# Designing a nanobody against a DUF7674 domain-containing protein

The target is a DUF7674 domain-containing protein from Paenibacillaceae.

Target sequence: MDYEELINYLLIQFPSLKEEYLENEHMHGLPHCVYETILVPEIEVWCKTKNDNNLVKLSDFLEELLLSDDSKIKEVVNVSVLEPIVLGSKDIIPYLSRHLHEVSQQELDYWQKRYSINDN

Starting nanobody, numbered sequentially along the chain: DVQLVESGGGVVQPGGSLRLSCVASGYSISLSMMGWYRQAPGKEREKVAHITVGGRTDYADSAKGRFTISRDESKNTVYLQMNSLRPEDTAAYYCRALDLENDRAYWGQGTLVTVSS

Predicted complex (target, then binder):
Amino acid sequence: MDYEELINYLLIQFPSLKEEYLENEHMHGLPHCVYETILVPEIEVWCKTKNDNNLVKLSDFLEELLLSDDSKIKEVVNVSVLEPIVLGSKDIIPYLSRHLHEVSQQELDYWQKRYSINDN
Amino acid sequence: DVQLVESGGGVVQPGGSLRLSCVASGYSISLSMMGWYRQAPGKEREKVAHITVGGRTDYADSAKGRFTISRDESKNTVYLQMNSLRPEDTAAYYCRALDLENDRAYWGQGTLVTVSS
């Protein structure tokens, strides 16, 4: 999968996001904007409603993207998913972390440390 | 190149008010989702307020009812009006833009707010 497929891949994995995507024409073709404004709010909902099916799919999805050789793909996950969660959705992090795989958790830990003074 | 510059920070007594400004250059804020974040000494950086391209606003619980985010597209500026300030509002305040034109996020360098008698 390449960078140009990030939006299509997201919508194939999570078809429930398609209606919101289609309603926001300004974001078409802009994976950073789409992941931050459409996917991240749904991650919050899934954590707060304990939608483990979607969280298992999400964890596999994020890990696959973070294992990509393409730094642009990894940047979308880091800057447009993980960083916004750390800055705006801290309350879901304990529940989300129960589902994350190793690389995703390492990157989430990096962002938590970056915006904290407590460098254990 | 895109640049965000915050201003309006300073020292104010508890119960006072400040208005922060974030002036954007290199792009139009009409195509951005804008937010204010803060980091107090000894604490994690946290979201304070957010305004969408369509003008919908959202606030952290700590800011709700006291702070108001707004924008003036003619000045390419986003504001944070902070009322009823408390010592716990003391922090560096940062502006962030998610720019739809460049599909990128940008940060300002911050402005310091101190609430102390």

All structures and binding effects here are model predictions, not experimental measurements.

## 1. L98T and D99N

Should L98T with D99N be considered a gain-of-binding variant? No, it is predicted to lose binding relative to the starting design.

Both mutations lie in the binder's CDR3 loop. L98 rests against target C33 and E36, while D99 only grazes C33. The variant cannot be placed reliably on the target, so its contacts are unknown. Threonine may offer too little nonpolar surface to replace leucine, but either mutation could be responsible. The starting design remains the current lead.

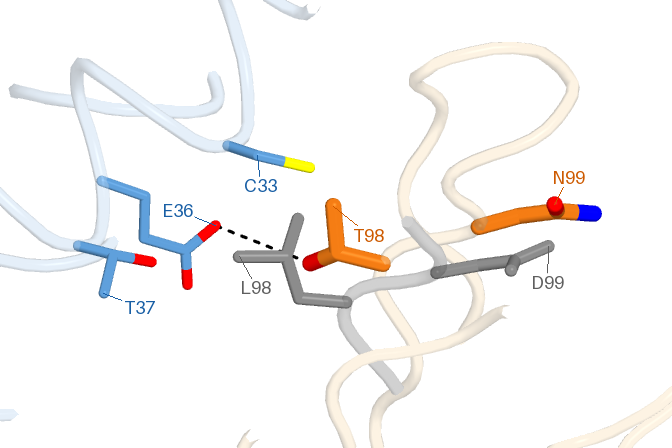
L98T and D99N near target C33, E36 and T37, with old side chains in gray, new ones in orange and target residues in blue. In every panel, a dashed line is a polar contact in that particular model; the text follows the consensus of the predictions, so the two can differ.

## 2. A105R

Would A105R make the binder better? Probably not; its predicted binding looks much worse.

Binder A105, in CDR3, makes only glancing contact with target V79. With arginine there, no dependable bound arrangement emerges. The mutation puts a long, positive side chain directly after the binder's R104, which might disturb the loop, though there are no contacts to confirm this. The current lead stays.

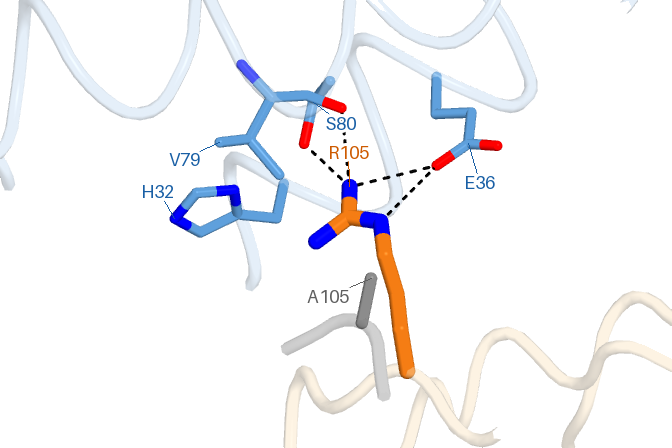
A105R with target H32, E36, V79 and S80.

## 3. L100Q

Should I expect L100Q to leave binding to the target intact, or change it? Expect a change for the better.

In CDR3, L100 lies against target H26, L30 and C33. Glutamine keeps those contacts and adds a hydrogen bond to H26. The likely advantage is that its methylene groups still cover the patch while its neutral amide engages the histidine. L100Q is carried forward into the current lead.

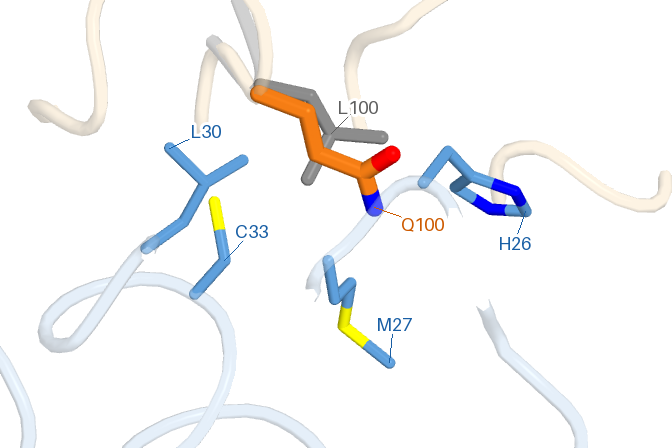
L100Q with target H26, M27, L30 and C33.

## 4. R96K and D103Y

Is R96K with D103Y a gain-of-binding variant? No, the model predicts a large loss.

Binder R96, at the base of CDR3, forms a salt bridge with target E36. Binder D103 nestles against target L30, P31 and H32 and hydrogen-bonds to the backbone of H32 and C33. The variant has no trustworthy position on the target.

Lysine keeps the charge but lacks arginine's broad guanidinium group, and tyrosine replaces a compact hydrogen-bond acceptor with a bulky ring. Either could explain the loss, and neither is kept.

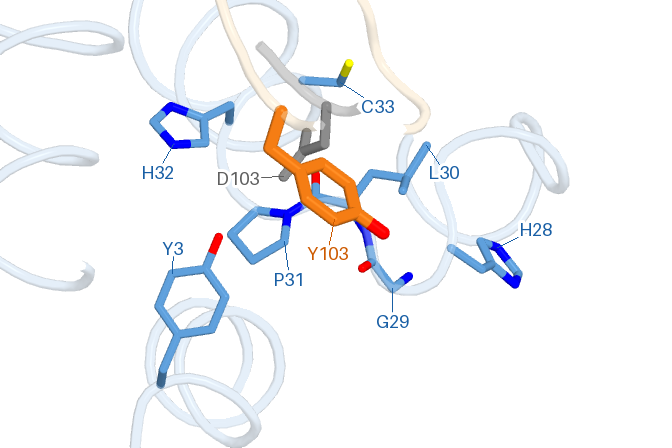
D103Y, with the variant overlaid on the earlier design's pose, near target L30, P31, H32 and C33.

## 5. D99E

Would D99E improve the binder? Probably not; it looks worse in the prediction.

The mutation lengthens this CDR3 side chain by a methylene group and preserves its negative charge. Aspartate and glutamate both just brush target C33, so the contacts do not explain the decline. The current lead keeps D99.

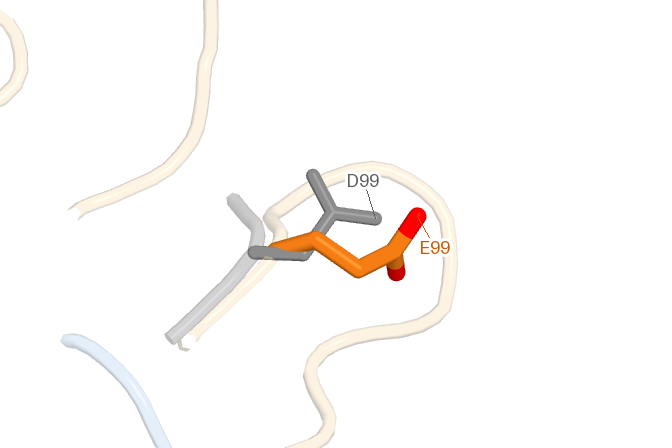
D99E, with no target residue close enough to be drawn.

## 6. L98F

Should I expect L98F to preserve binding, or change it? The predicted change is sharply for the worse.

Binder L98 sits against target C33 and E36, and with phenylalanine the model cannot settle on a complex. Both side chains are hydrophobic, so that property alone seems insufficient. A wide, rigid ring may not fit a space that suits branched leucine. L98 is retained.

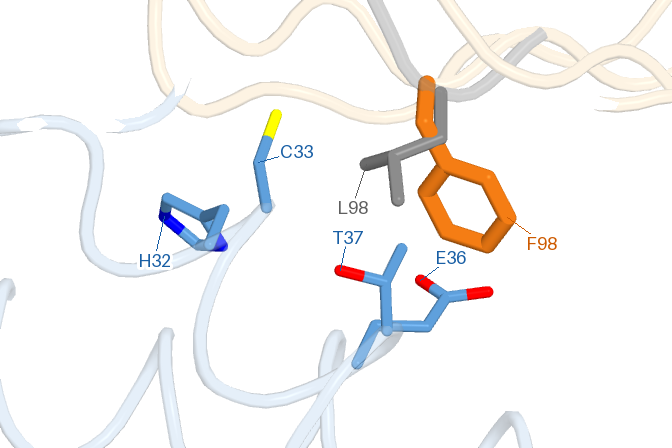
L98F, with the variant overlaid on the earlier design's pose, near target H32, C33, E36 and T37.

## 7. R104Y and A105R

Should R104Y with A105R count as a gain-of-binding variant? Yes, it is predicted to gain a great deal.

In the current lead, neither CDR3 position touches the target consistently. Now Y104 lies against target H32, E75 and V79 and hydrogen-bonds to E75. R105 rests on target V79 and forms a salt bridge with E83. Each side chain offers nonpolar surface for the valine and a polar tip for a glutamate.

A105R alone fared badly in variant 2, so its effect appears to depend on context. Replacing the neighboring arginine may be what allows it to work, although position 100 also differs and R104Y is not tested alone. Both mutations join the current lead.

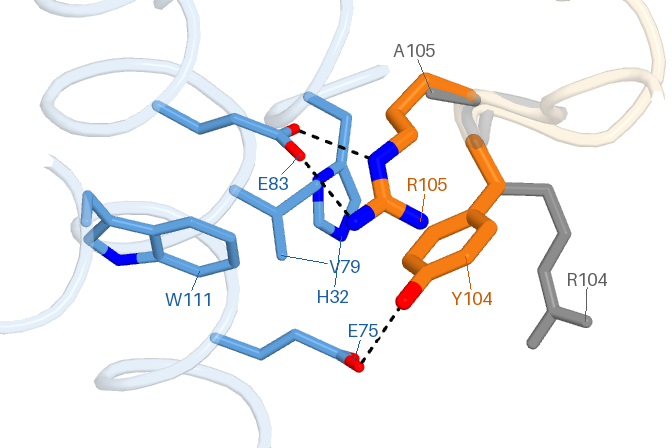
R104Y and A105R with target H32, E75, V79, E83 and W111.

## 8. L98N

Would L98N make the binder better? Probably not; modelled binding looks far worse.

Asparagine replaces the leucine that meets target C33 and E36, and the resulting complex is too uncertain to interpret. The side chains branch similarly, but asparagine is polar. Together with L98F, this suggests that the site needs both nonpolar character and a suitable shape. The current lead is unchanged.

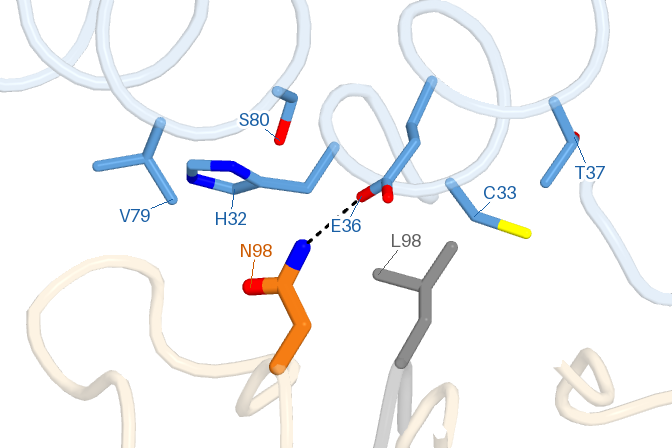
L98N with target H32, C33, E36 and T37.

## 9. Q100F

Should I expect Q100F to leave binding intact, or change it? The model says it changes for the better.

Binder Q100 hydrogen-bonds to target H26 and contacts L30 and C33. Phenylalanine gives up the hydrogen bond but lies across H26, L30 and C33 and also reaches M27. Broader coverage of this largely nonpolar patch plausibly outweighs the lost bond. Leucine may cover too little, with glutamine partly compensating through its amide. F100 enters the current lead.

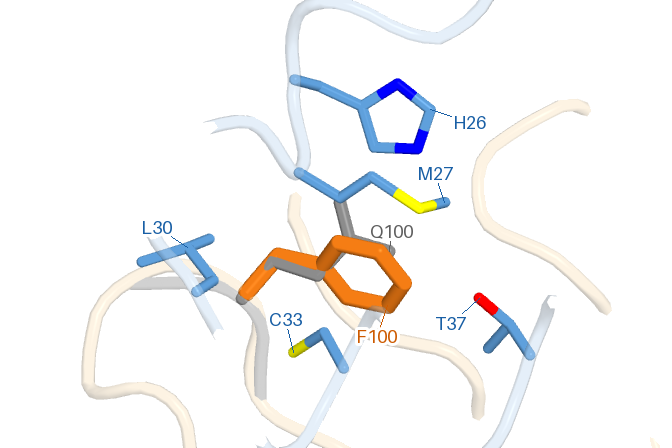
Q100F with target H26, M27, L30, C33 and T37.

## 10. R105S

Should R105S be considered a gain-of-binding variant? No, it is expected to lose binding heavily.

Binder R105 contacts target V79 and pairs with E83, whereas serine holds no lasting contact. The neighboring binder residue Y104 also loses its packing against target H32 and E75. Position 105 therefore seems to help seat this stretch of CDR3, in addition to making its own contacts. R105 stays.

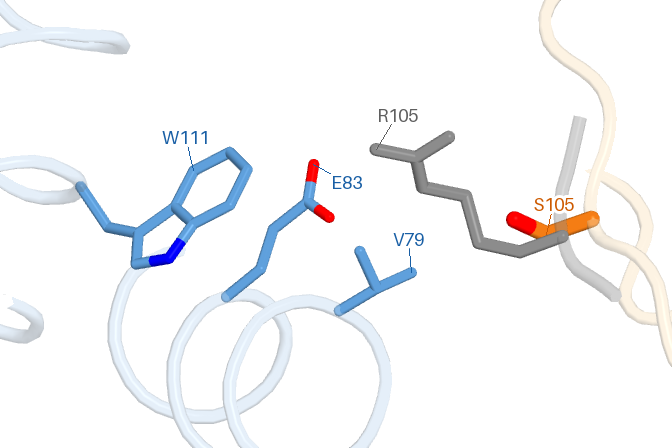
R105S with target V79, E83 and W111.

## 11. R96Y

Would R96Y give a better binder? Probably not; the prediction is much worse.

In the current lead, binder R96 forms salt bridges with both E36 and E83 of the target. Tyrosine cannot balance those negative charges, and the variant finds no convincing binding position. This single mutation supports the importance of R96, probably for its charge and reach. It is not carried forward.

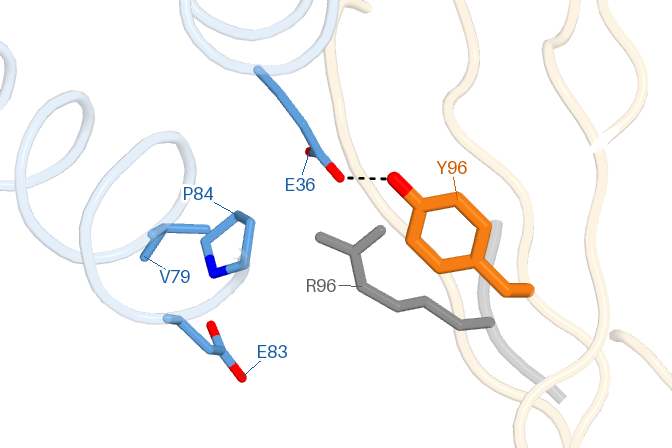
R96Y with target E36, V79, E83 and P84.

## 12. M33T and R105P

Should I expect M33T with R105P to leave binding intact, or change it? Expect it to stay about intact.

Binder M33, in CDR1, lightly touches target E36 and T37, and threonine loses that contact. In CDR3, P105 gives up the salt bridge to target E83 but keeps contact with V79.

The salt bridge thus appears dispensable in this combination. Unlike serine, proline still covers the valine, and its rigid ring may support the loop. A compensating effect of M33T cannot be excluded. With no clear gain, the current lead keeps M33 and R105.

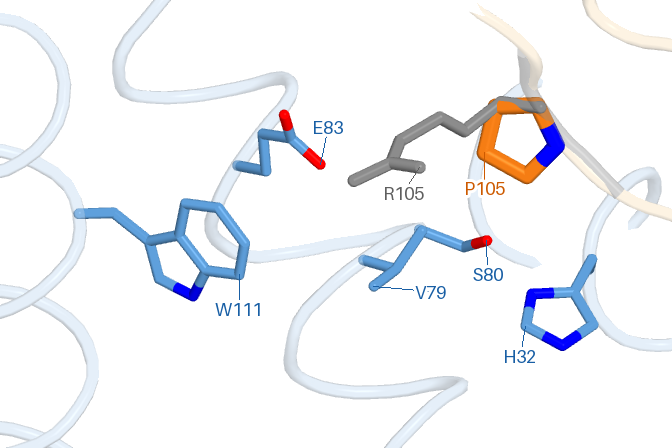
R105P with target H32, V79, S80, E83 and W111.

## 13. D99S and N102T

Is D99S with N102T a gain-of-binding variant? Yes, it is predicted to gain binding.

These CDR3 positions hardly engage the target. Residue 99 skims target C33 before and after, and residue 102 has no persistent contact in either form. Elsewhere, binder framework residue K47 gains contact with target G88.

The local contacts do not explain the gain. A shift in loop shape or the removal of a negative charge might contribute, but neither mutation can be credited alone. Both pass into the current lead.

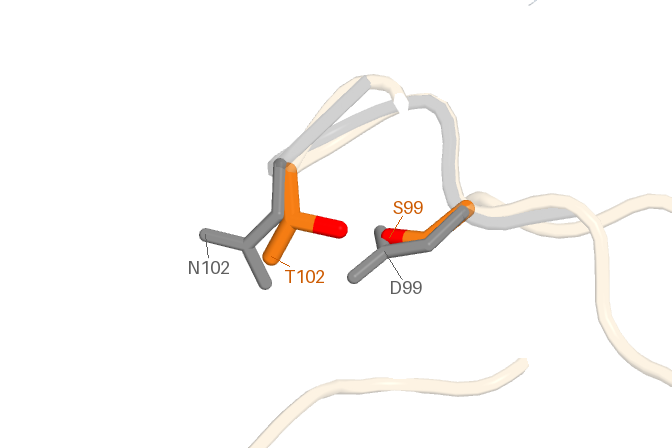
D99S and N102T, with no target residue close enough to be drawn.

## 14. L98P and Y104F

Would L98P with Y104F make the binder better? Probably not; computed binding looks far worse.

Proline removes the leucine that meets target C33 and E36 and constrains the CDR3 backbone. Phenylalanine keeps a ring at binder position 104 but lacks the hydroxyl that bonds to target E75. No reliable complex is obtained. The earlier losses at position 98 make L98P a likely contributor, while the cost of Y104F is unresolved. Neither is kept.

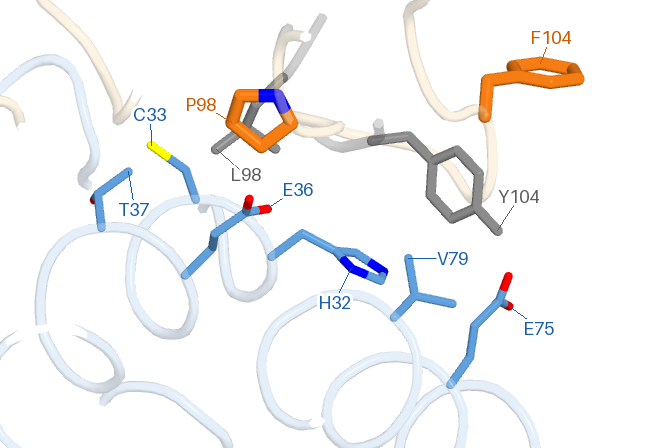
L98P and Y104F with target H32, C33, E36, T37, E75 and V79.

## 15. S99N and F100E

Should I expect S99N with F100E to preserve binding, or change it? Expect a large change for the worse.

Binder N99 grazes target C33 just as serine does. E100 hydrogen-bonds to target H26 and still touches C33, but loses the ring's contacts with M27 and L30. Further away, binder R96 loses its salt bridge to target E83, and binder Y104 loses its contact with H32 and its hydrogen bond to E75. New contacts from binder L31 to target H26, and binder E44 to target Y115, do not make up the difference.

Glutamine also bonds to H26 and was favorable, so a charge on this nonpolar patch is a plausible problem, though S99N may contribute. The current lead stands.

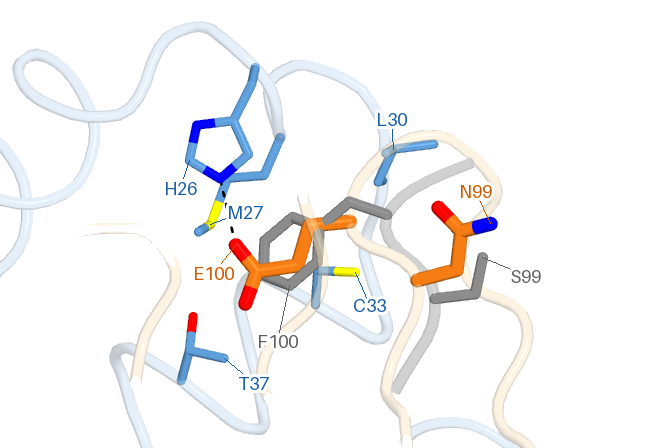
F100E and S99N with target H26, M27, L30, C33 and T37.

## 16. S99L and D103G

Should S99L with D103G be considered a gain-of-binding variant? No, a large loss is predicted.

Binder S99 has only marginal contact with target C33, while D103 lies against target L30 and H32 and hydrogen-bonds to the backbone of H32 and C33. The variant's placement is uncertain. Glycine removes that anchoring side chain and may loosen the loop. This would fit variant 4, but both changes at 103 come with a second mutation. S99 and D103 remain.

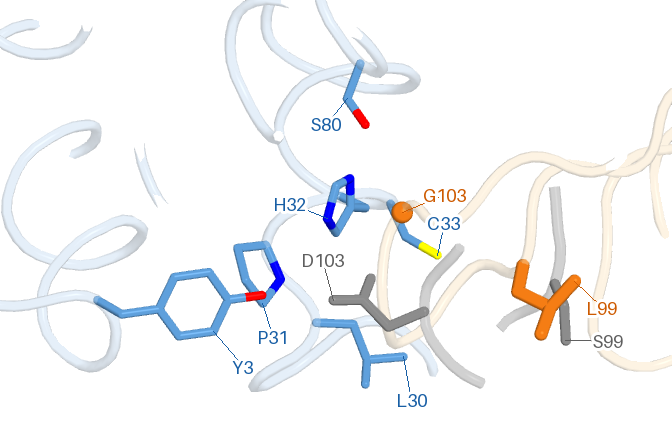
D103G and S99L, with the variant overlaid on the earlier design's pose, near target L30, P31, H32 and C33.

## 17. L98S and Y104F

Would L98S with Y104F improve the binder? Probably not; it is predicted to bind much worse.

Small, polar serine replaces the binder's leucine against target C33 and E36, and phenylalanine removes the hydroxyl directed at target E75. The model gives no dependable complex. Losing leucine could be enough to explain this, so the value of the Y104 hydroxyl remains open. The current lead is retained.

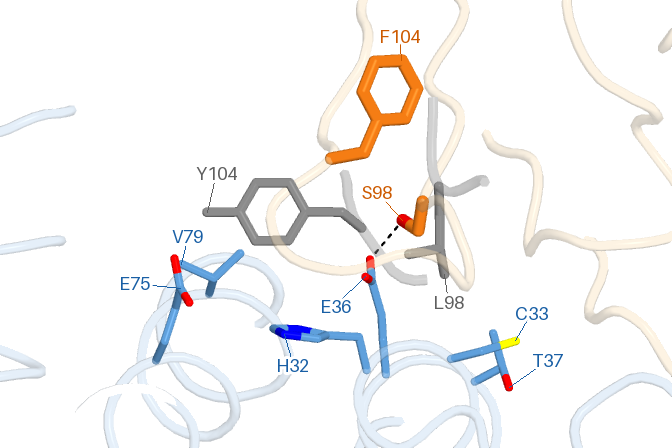
Y104F and L98S with target H32, C33, E36, T37, E75 and V79.

## The final design

The best design overall is variant 13, which carries D99S, L100F, N102T, R104Y and A105R. Its predicted binding is far better than that of the start, and its interface is modelled with confidence.

Final sequence: DVQLVESGGGVVQPGGSLRLSCVASGYSISLSMMGWYRQAPGKEREKVAHITVGGRTDYADSAKGRFTISRDESKNTVYLQMNSLRPEDTAAYYCRALSFETDYRYWGQGTLVTVSS

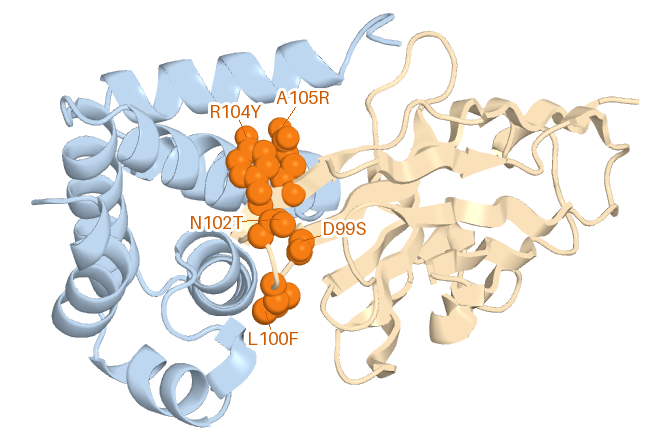
The final complex, with the target in pale blue, the binder in pale orange and side chains that differ from the start as orange spheres.

## What this target wants from a binder

The predictions favor a CDR3 that combines well-fitted nonpolar side chains with partners for the target's glutamates. They favor arginine at binder position 96, bridging target E36 and E83, and leucine at 98, against C33 and E36. Phenylalanine is the best residue tried at 100, covering target H26, M27, L30 and C33. Aspartate at 103 appears to anchor the loop to the backbone of target H32 and C33, although it is never changed alone.

Tyrosine at binder 104 is favored together with arginine at 105, engaging target H32, E75, V79 and E83. Proline at 105 also keeps the V79 contact and is tolerated alongside M33T. Serine at 99 and threonine at 102 are favored as a pair, for unclear reasons.

The binder's framework supplies another part of the modelled interface, untested by mutation. Its Y37, R45, K47 and W107 gather around target L87, while Q39, R45 and W107 hydrogen-bond to target Y115.

The predictions argue against replacing binder R96 or L98, lengthening 99 to glutamate, putting serine at 105, or introducing R105 while R104 remains. On the weaker evidence of paired mutations, they also discourage a negative charge at 100 and either a bulky ring or glycine at 103.